Antibody Fv variants against archaeal ribonuclease P protein component 1

The target was ribonuclease P protein component 1 from Archaea: MTADILRHELIGLEIEVVTSPNSSLVGIKGKIIDETRNTLRIQGRGKVLTIMKNAIVFRASIGGRIVEIDGSSIMGRPEDRIKK

The starting Fv, with its heavy chain (HC) and light chain (LC) each numbered sequentially: VH: EVQLQQSGPELVQPGASVKISCKTSGYEFIFQGMHWVKQSHGKSLEWIGGIWPLYGDISYKQSFKDKATLTVDKSSSTAYMELNSLTSEDSAVYYCATSRGIYWGQGTLVTVSA VL: DILLTQSPAILSVSPGERVSFSCRASQSVEKYLHWFQQRINGSPRLLIEYATQSISGIPSRFSGSGSGTDFTLTINSVESEDIADYYCQQLLSSPYTFGSGTKLEIK

A model of the two together, with the target as the first chain:
Amino acid sequence: MTADILRHELIGLEIEVVTSPNSSLVGIKGKIIDETRNTLRIQGRGKVLTIMKNAIVFRASIGGRIVEIDGSSIMGRPEDRIKK
Amino acid sequence: EVQLQQSGPELVQPGASVKISCKTSGYEFIFQGMHWVKQSHGKSLEWIGGIWPLYGDISYKQSFKDKATLTVDKSSSTAYMELNSLTSEDSAVYYCATSRGIYWGQGTLVTVSA
Amino acid sequence: DILLTQSPAILSVSPGERVSFSCRASQSVEKYLHWFQQRINGSPRLLIEYATQSISGIPSRFSGSGSGTDFTLTINSVESEDIADYYCQQLLSSPYTFGSGTKLEIK
């Protein structure tokens, strides 16, 4: 694990939802366009979804690597990630 | 090829403490939670608590709040659980597992003599 | 705490039979219910997540159903390698409790 991952801003990442208790979200692909304390806004084909972070596990490409992120792990303010 | 490698078995005396490690590789440690689970011989699985490495958030089952202490070392991608004031009732296999439940350590046997 | 009741404690079936495992929650856990297999001397293995969703690498004979309080894991044609203990776990709210387990025996 590198310090760059700890400080990485999620906005701009291309993602694919791996699993969710809401099965209609599984397999959705898009770009993260906004992040709040508890949500992500995902731009897909023709629409924007607002999804609770703790409702998805997703894959993202970070620094050329595919990283699986449990959305529960990123609950909280984005700026707190950098200080921690 | 995700791996969760736990420290080896412990044989200890009542009243002692033990610290179990769970070294991870093959995934991004800070983006997954880590759960700890107790299994006494022949018994069911019992959730002890969990820790989310990114912000350090910790949750314990109430019965384990004074027994277990969960920590992480982000730089080595290792999770730890310390069990204090051991009694024979603490003899069990202890597992670490990622929050999704896909990956589990091999288990650490703790035997409290007496 | 949310109590998960698994019944029966032991299921004894012949190879090739269809078997179902029951897990009932003391309050709704929505779809936040996972099923695990544990063979003798092994670590738990995730079979089904979120009540119904398959896991890569798990044989298709395993399926899950239910939501809310009543959940079922089904093996549609039991094989000898399926001899194990089976557990449900809820992940809606901490503490993330497990059921008491059901042992599967093959006659």

All structures and outcomes described here were computed predictions, and none was checked by experiment.

HC Q32L, in CDR-H1, ranked far worse than the starting design, which remained the parent. HC Gln32 had formed a hydrogen bond to the backbone of target Glu68, and with leucine there the Fv could not be placed reliably. A leucine side chain cannot make that bond, so it probably left a polar backbone group without a partner.

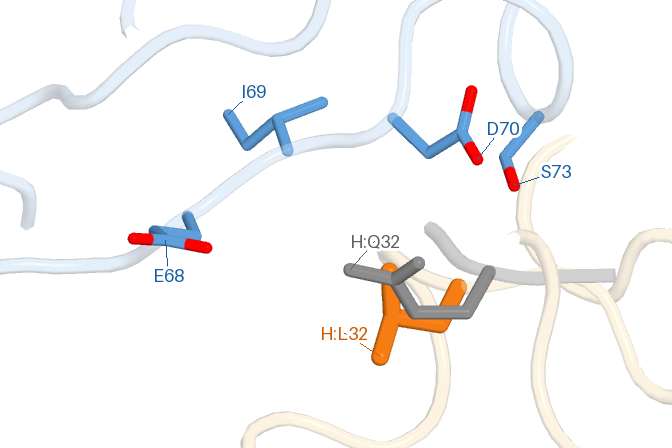
HC Q32L beside target Glu68, Ile69, Asp70 and Ser73, with the old side chain in gray, the new one in orange and target residues in blue. Each close-up shows one of several predicted models, with close polar atoms joined by dashes; some don't hold up in repeat predictions, and the text doesn't count them.

With LC Y32W, in CDR-L1, predicted binding was improved, and this candidate became the parent. Both tyrosine and tryptophan lay against target Pro21. Proline rings pair well with aromatic faces, and the broader indole may have covered this one more fully. The gain came even though HC Tyr55 stopped packing against target Lys84.

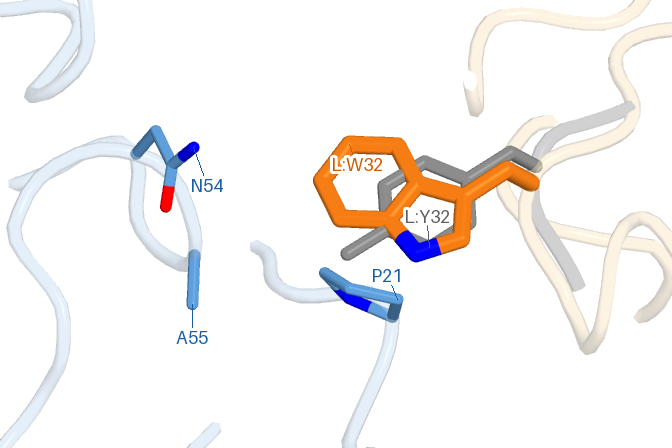
LC Y32W with target Pro21, Asn54 and Ala55.

HC S99D, in CDR-H3, was predicted to destabilize the complex severely and was dropped. HC Ser99 had been hydrogen-bonded to target Asp70, whereas the candidate had no dependable binding mode. The likely cause was that a small hydroxyl, able to donate to the target's carboxylate, had been replaced by a larger group carrying the same negative charge.

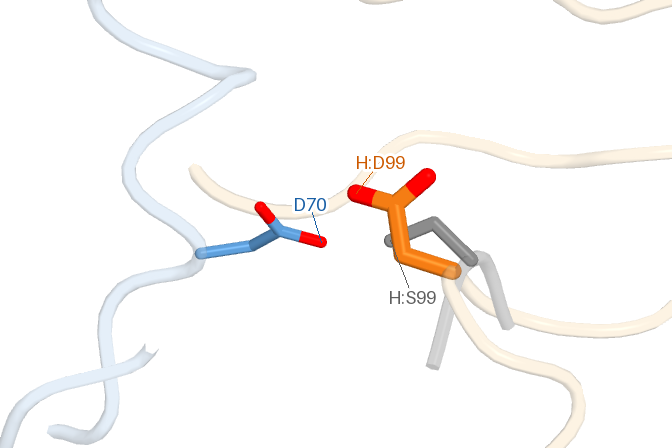
HC S99D laid onto the parent's pose, next to target Asp70.

HC Y55F, in CDR-H2, left predicted binding essentially unchanged, so tyrosine was kept. HC Tyr55 had rested against target Ile74, Asp80 and Arg81, with a hydrogen bond to Arg81. Phenylalanine lost that bond and the Asp80 contact, but still met Ile74 and Arg81 and added target Met75. The ring seemed to matter more here than its hydroxyl.

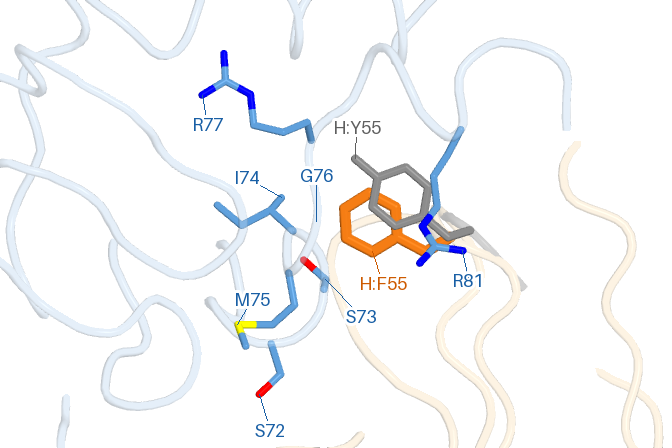
HC Y55F among target residues including Ile74, Met75, Gly76 and Arg81.

For HC F31G/R100N, computed binding went down sharply, and neither change was kept. In CDR-H1, Phe31 had sat among target Leu6, Val67, Ile69 and Ile74, while its backbone bonded to target Asp70 and Ser73. In CDR-H3, Arg100 had touched target Thr19 and formed a salt bridge with target Glu68. The candidate gave no trustworthy complex. It removed a hydrophobic anchor and a charge pair together, so their costs could not be separated.

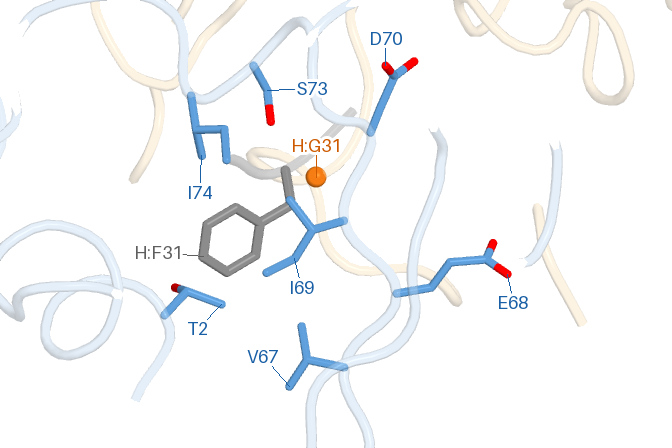
HC F31G with target residues including Val67, Ile69, Asp70 and Ile74.

HC W52N, in CDR-H2, ranked about level with the parent and was not adopted. Tryptophan had spanned target Asp70, Ser72 and Ser73, whereas asparagine reached only Ser73. Meanwhile, HC Tyr55 picked up target Gly76 and HC Arg100 picked up target Val57. Either a large ring added little on this polar patch, or the new contacts made up for its loss.

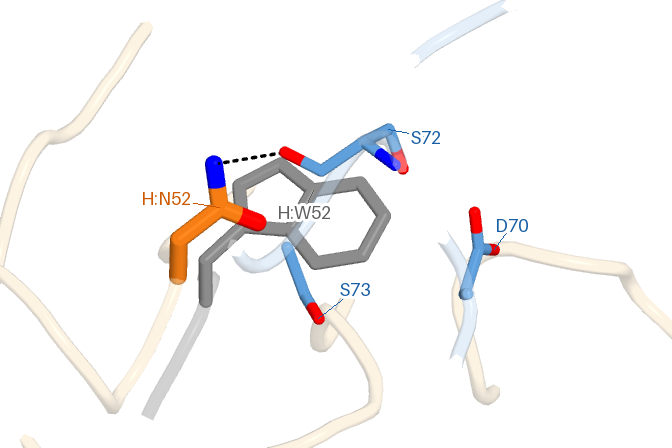
HC W52N beside target Asp70, Ser72 and Ser73.

After LC Y50F, in CDR-L2, the modelled interface held steady, and the parent was retained. Phenylalanine lay along target Thr19, Ser20 and Pro21 just as tyrosine had. This suggested that the flat ring supplied the useful contact and that the hydroxyl was dispensable.

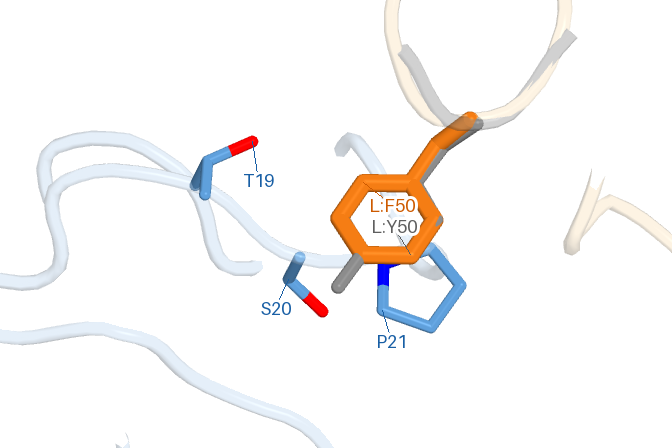
LC Y50F with target Thr19, Ser20 and Pro21.

HC L54M/S99N ranked far below the parent and was discarded. Methionine kept the contacts that leucine had made from CDR-H2 to target Leu6, Ile74 and Arg81. HC Asn99 still bonded to target Asp70 and added a bond to target Ser72. HC Trp52 traded its Asp70 contact for a hydrogen bond to Ser72, while HC Tyr55 and Arg100 gained contacts with target Lys84 and Val57, respectively. These contacts did not explain the drop, and neither change could be singled out.

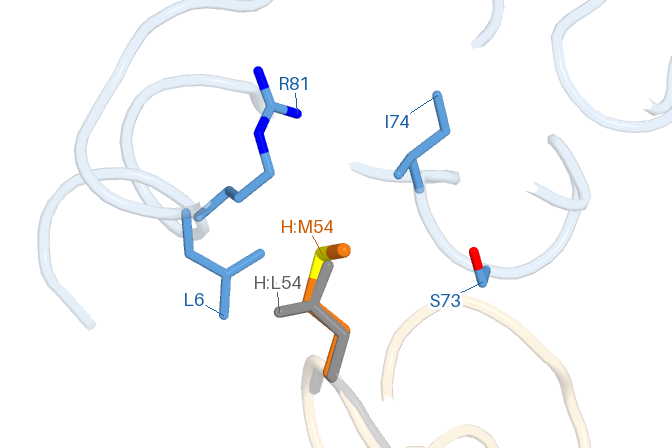
HC L54M with target Leu6, Ser73, Ile74 and Arg81.

HC F31L/LC W32F greatly reduced predicted binding, leaving the parent in place. No convincing arrangement of the complex emerged. Leucine may have filled the hydrophobic patch around target Val67, Ile69 and Ile74 less well than HC Phe31, and phenylalanine offered target Pro21 a smaller face than LC Trp32. Either change or both could have been responsible, although each preserved hydrophobic character.

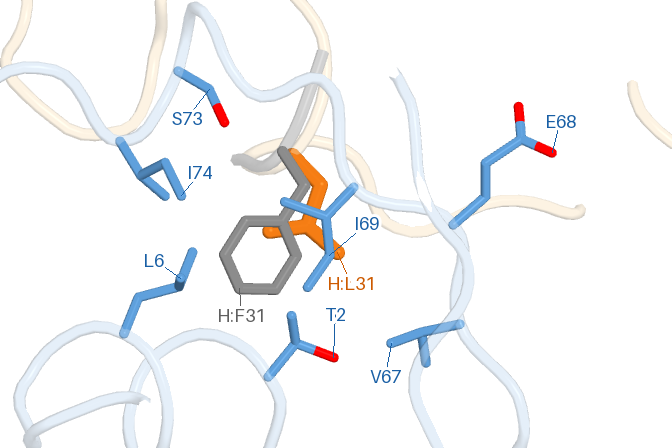
HC F31L among target residues including Leu6, Val67, Ile69 and Ile74.

With HC I30D/LC Y50A, the modelled interface deteriorated badly, and the pair was set aside. The position of the Fv became uncertain. HC Ile30, in CDR-H1, had only grazed target Thr2, Leu6 and Ser73, whereas LC Tyr50 had covered target Thr19 through Pro21. Losing that ring was a plausible cause, but a new charge near the nonpolar target Leu6 could also have contributed.

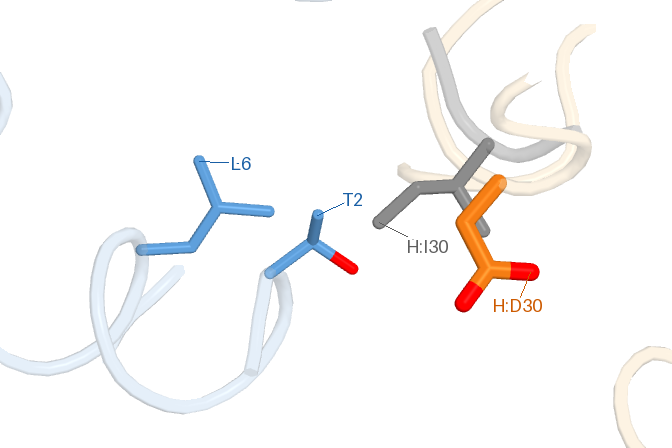
HC I30D laid onto the parent's pose, near target Thr2 and Leu6.

LC Y50S on its own ranked far worse and was not carried forward. The tyrosine's contacts with target Thr19, Ser20 and Pro21 gave way to a poorly defined complex. Serine offers a hydroxyl without a ring, the reverse of the tolerated phenylalanine, which strengthened the inference that this stretch of the target needed a broad surface against it.

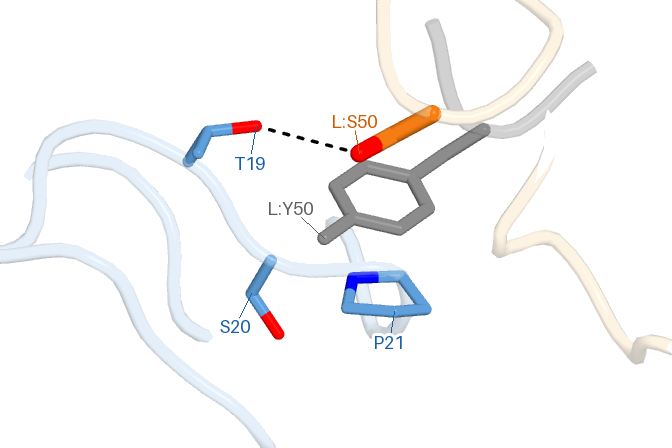
LC Y50S beside target Thr19, Ser20 and Pro21.

LC W32Q lowered computed binding, so tryptophan stayed. Glutamine still touched target Pro21, but a flexible polar side chain probably made a poorer partner for proline than a rigid indole. Elsewhere, HC Ile30 gained a contact with target Thr2, and HC Tyr55 exchanged its contact with target Asp80 for one with target Lys84.

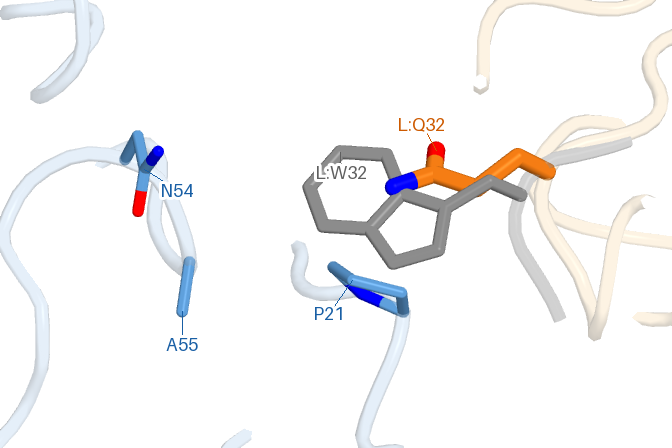
LC W32Q with target Pro21, Asn54 and Ala55.

HC Y55W/LC W32Y was predicted to destabilize the complex strongly and was rejected. HC Trp55 still leaned on target Arg81 but lacked the tyrosine's hydrogen bond to it and the contacts with target Ile74 and Asp80. HC Arg100 also shifted its packing from target Thr19 to Val57. LC Tyr32 remained on target Pro21, although restoring it undid the earlier gain. That reversal probably explained part of the loss, and a poor fit of the bulkier ring at HC 55 may have added to it.

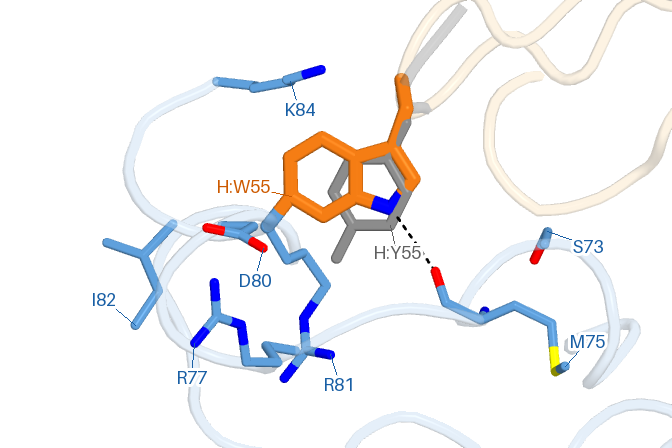
HC Y55W with target residues including Met75, Asp80, Arg81 and Lys84.

For LC Y50T, predicted binding fell steeply, and the parent stood. The Fv again had no well-determined position on the target. Threonine is a little larger than serine, but its short, branched side chain apparently could not replace a ring lying across target Thr19, Ser20 and Pro21. Of the residues tried here, only the aromatic ones had held up.

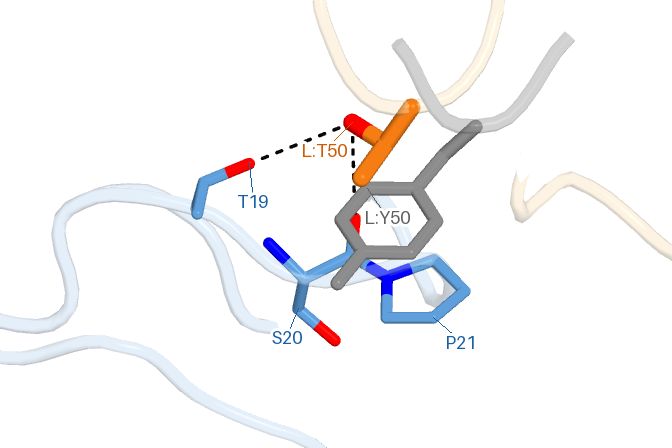
LC Y50T next to target Thr19, Ser20 and Pro21.

HC Q32R ranked much worse than the parent and was dropped. Arginine formed a salt bridge with target Glu68 in place of glutamine's bond to that residue's backbone, and LC Trp32 gained a contact with target Ala55. However, HC Trp52 no longer packed against target Asp70 and Ser72, and HC Ser99 lost its bond to Asp70. The long side chain seemed to disturb neighbouring interactions worth more than the new charge pair.

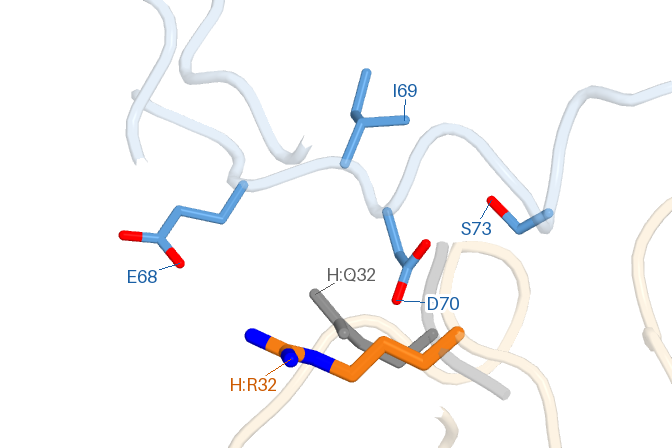
HC Q32R with target Glu68, Ile69, Asp70 and Ser73.

With HC Q32H/D57N, the modelled interface improved, and the candidate became the parent. HC His32 preserved the hydrogen bond to the backbone of target Glu68 and also packed against target Glu68 and Asp70. In CDR-H2, Asp57 had made no lasting contact, and Asn57 only brushed target Met75. HC Tyr55 now touched target Gly76 and bonded to its backbone, while HC Trp52 and Leu54 lost contact with target Asp70 and Leu6, respectively. Histidine may have helped by keeping the bond that leucine and arginine gave up while adding a compact ring, but removing the charge at HC 57 could also have mattered. Neither change was tested alone.

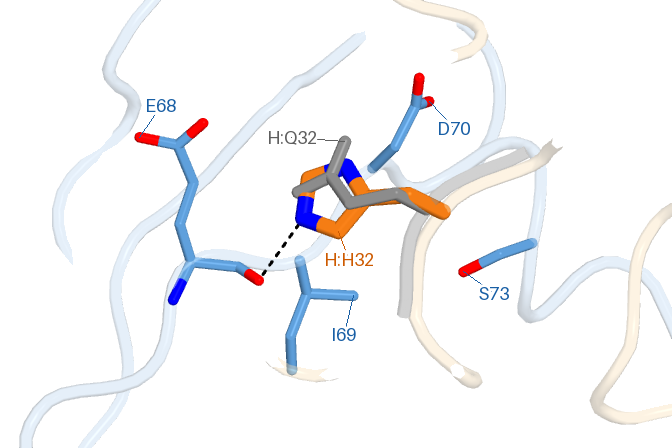
HC Q32H with target Glu68, Ile69, Asp70 and Ser73.

HC N57R/R100H sent computed binding far below that of the new parent and was not kept. No reliable complex was obtained. Histidine is shorter than arginine and mostly neutral, so it probably could not sustain the salt bridge from HC 100 to target Glu68. The arginine at HC 57 also brought bulk and charge near target Met75, leaving the cause unresolved.

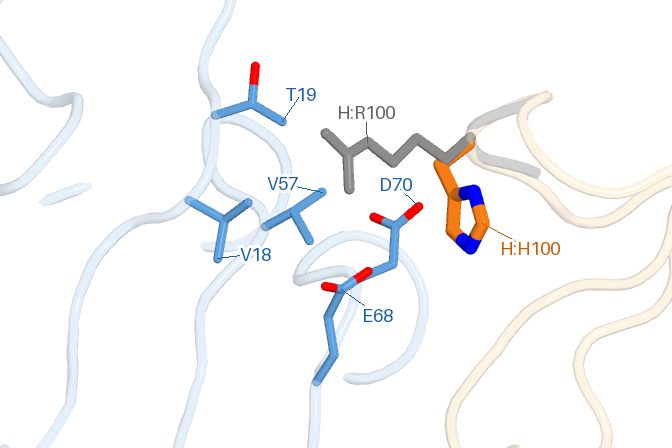
HC R100H laid onto the parent's pose, with target residues including Thr19, Val57 and Glu68.

The best design overall carried HC Q32H/D57N and LC Y32W. It ranked far better than the starting Fv, and its interface was predicted with confidence.

Its sequence was: VH: EVQLQQSGPELVQPGASVKISCKTSGYEFIFHGMHWVKQSHGKSLEWIGGIWPLYGNISYKQSFKDKATLTVDKSSSTAYMELNSLTSEDSAVYYCATSRGIYWGQGTLVTVSA VL: DILLTQSPAILSVSPGERVSFSCRASQSVEKWLHWFQQRINGSPRLLIEYATQSISGIPSRFSGSGSGTDFTLTINSVESEDIADYYCQQLLSSPYTFGSGTKLEIK

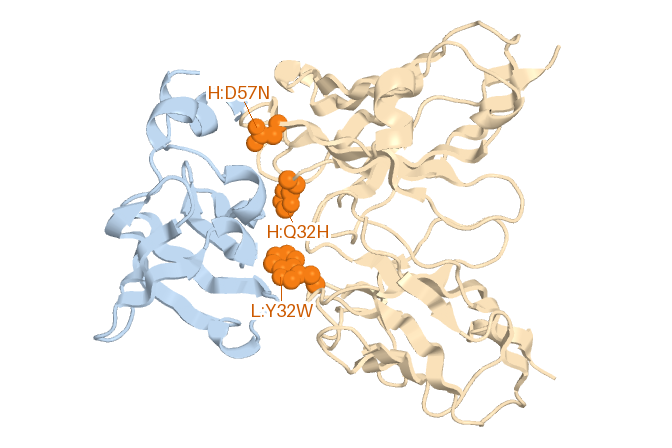
The whole final complex, with the target in pale blue, the binder in pale orange and the side chains that differ from the start as orange spheres.

Taken together, the predictions favored aromatic faces against target Thr19 through Pro21. Tryptophan did best at LC 32, where it also reached target Ala55 in the final model, and tyrosine or phenylalanine served at LC 50. LC Glu49 and Gln53, which were never varied, added hydrogen bonds to target Thr19. Around target Glu68 and Asp70, the preference was for well-fitted polar partners: histidine or glutamine at HC 32 for the backbone bond, a small serine at HC 99 and arginine at HC 100 for the salt bridge. Histidine was favored in combination with HC Asn57. HC Phe31 occupied the hydrophobic patch at target Val67, Ile69 and Ile74, and either tyrosine or phenylalanine suited HC 55 near target Ile74 and Arg81. HC 52 was more forgiving, accepting asparagine in place of tryptophan.

The predictions argued against small residues at LC 50, glutamine at LC 32, leucine or arginine at HC 32, and a negative charge at HC 99 facing target Asp70. Replacing HC Phe31 or Arg100, or enlarging HC Tyr55, also looked risky, although that evidence came only from paired changes. Extra hydrogen bonds or a new salt bridge did not by themselves ensure better predicted binding, and the favored candidates kept the existing contact at each changed interface position while offering the target more ring surface.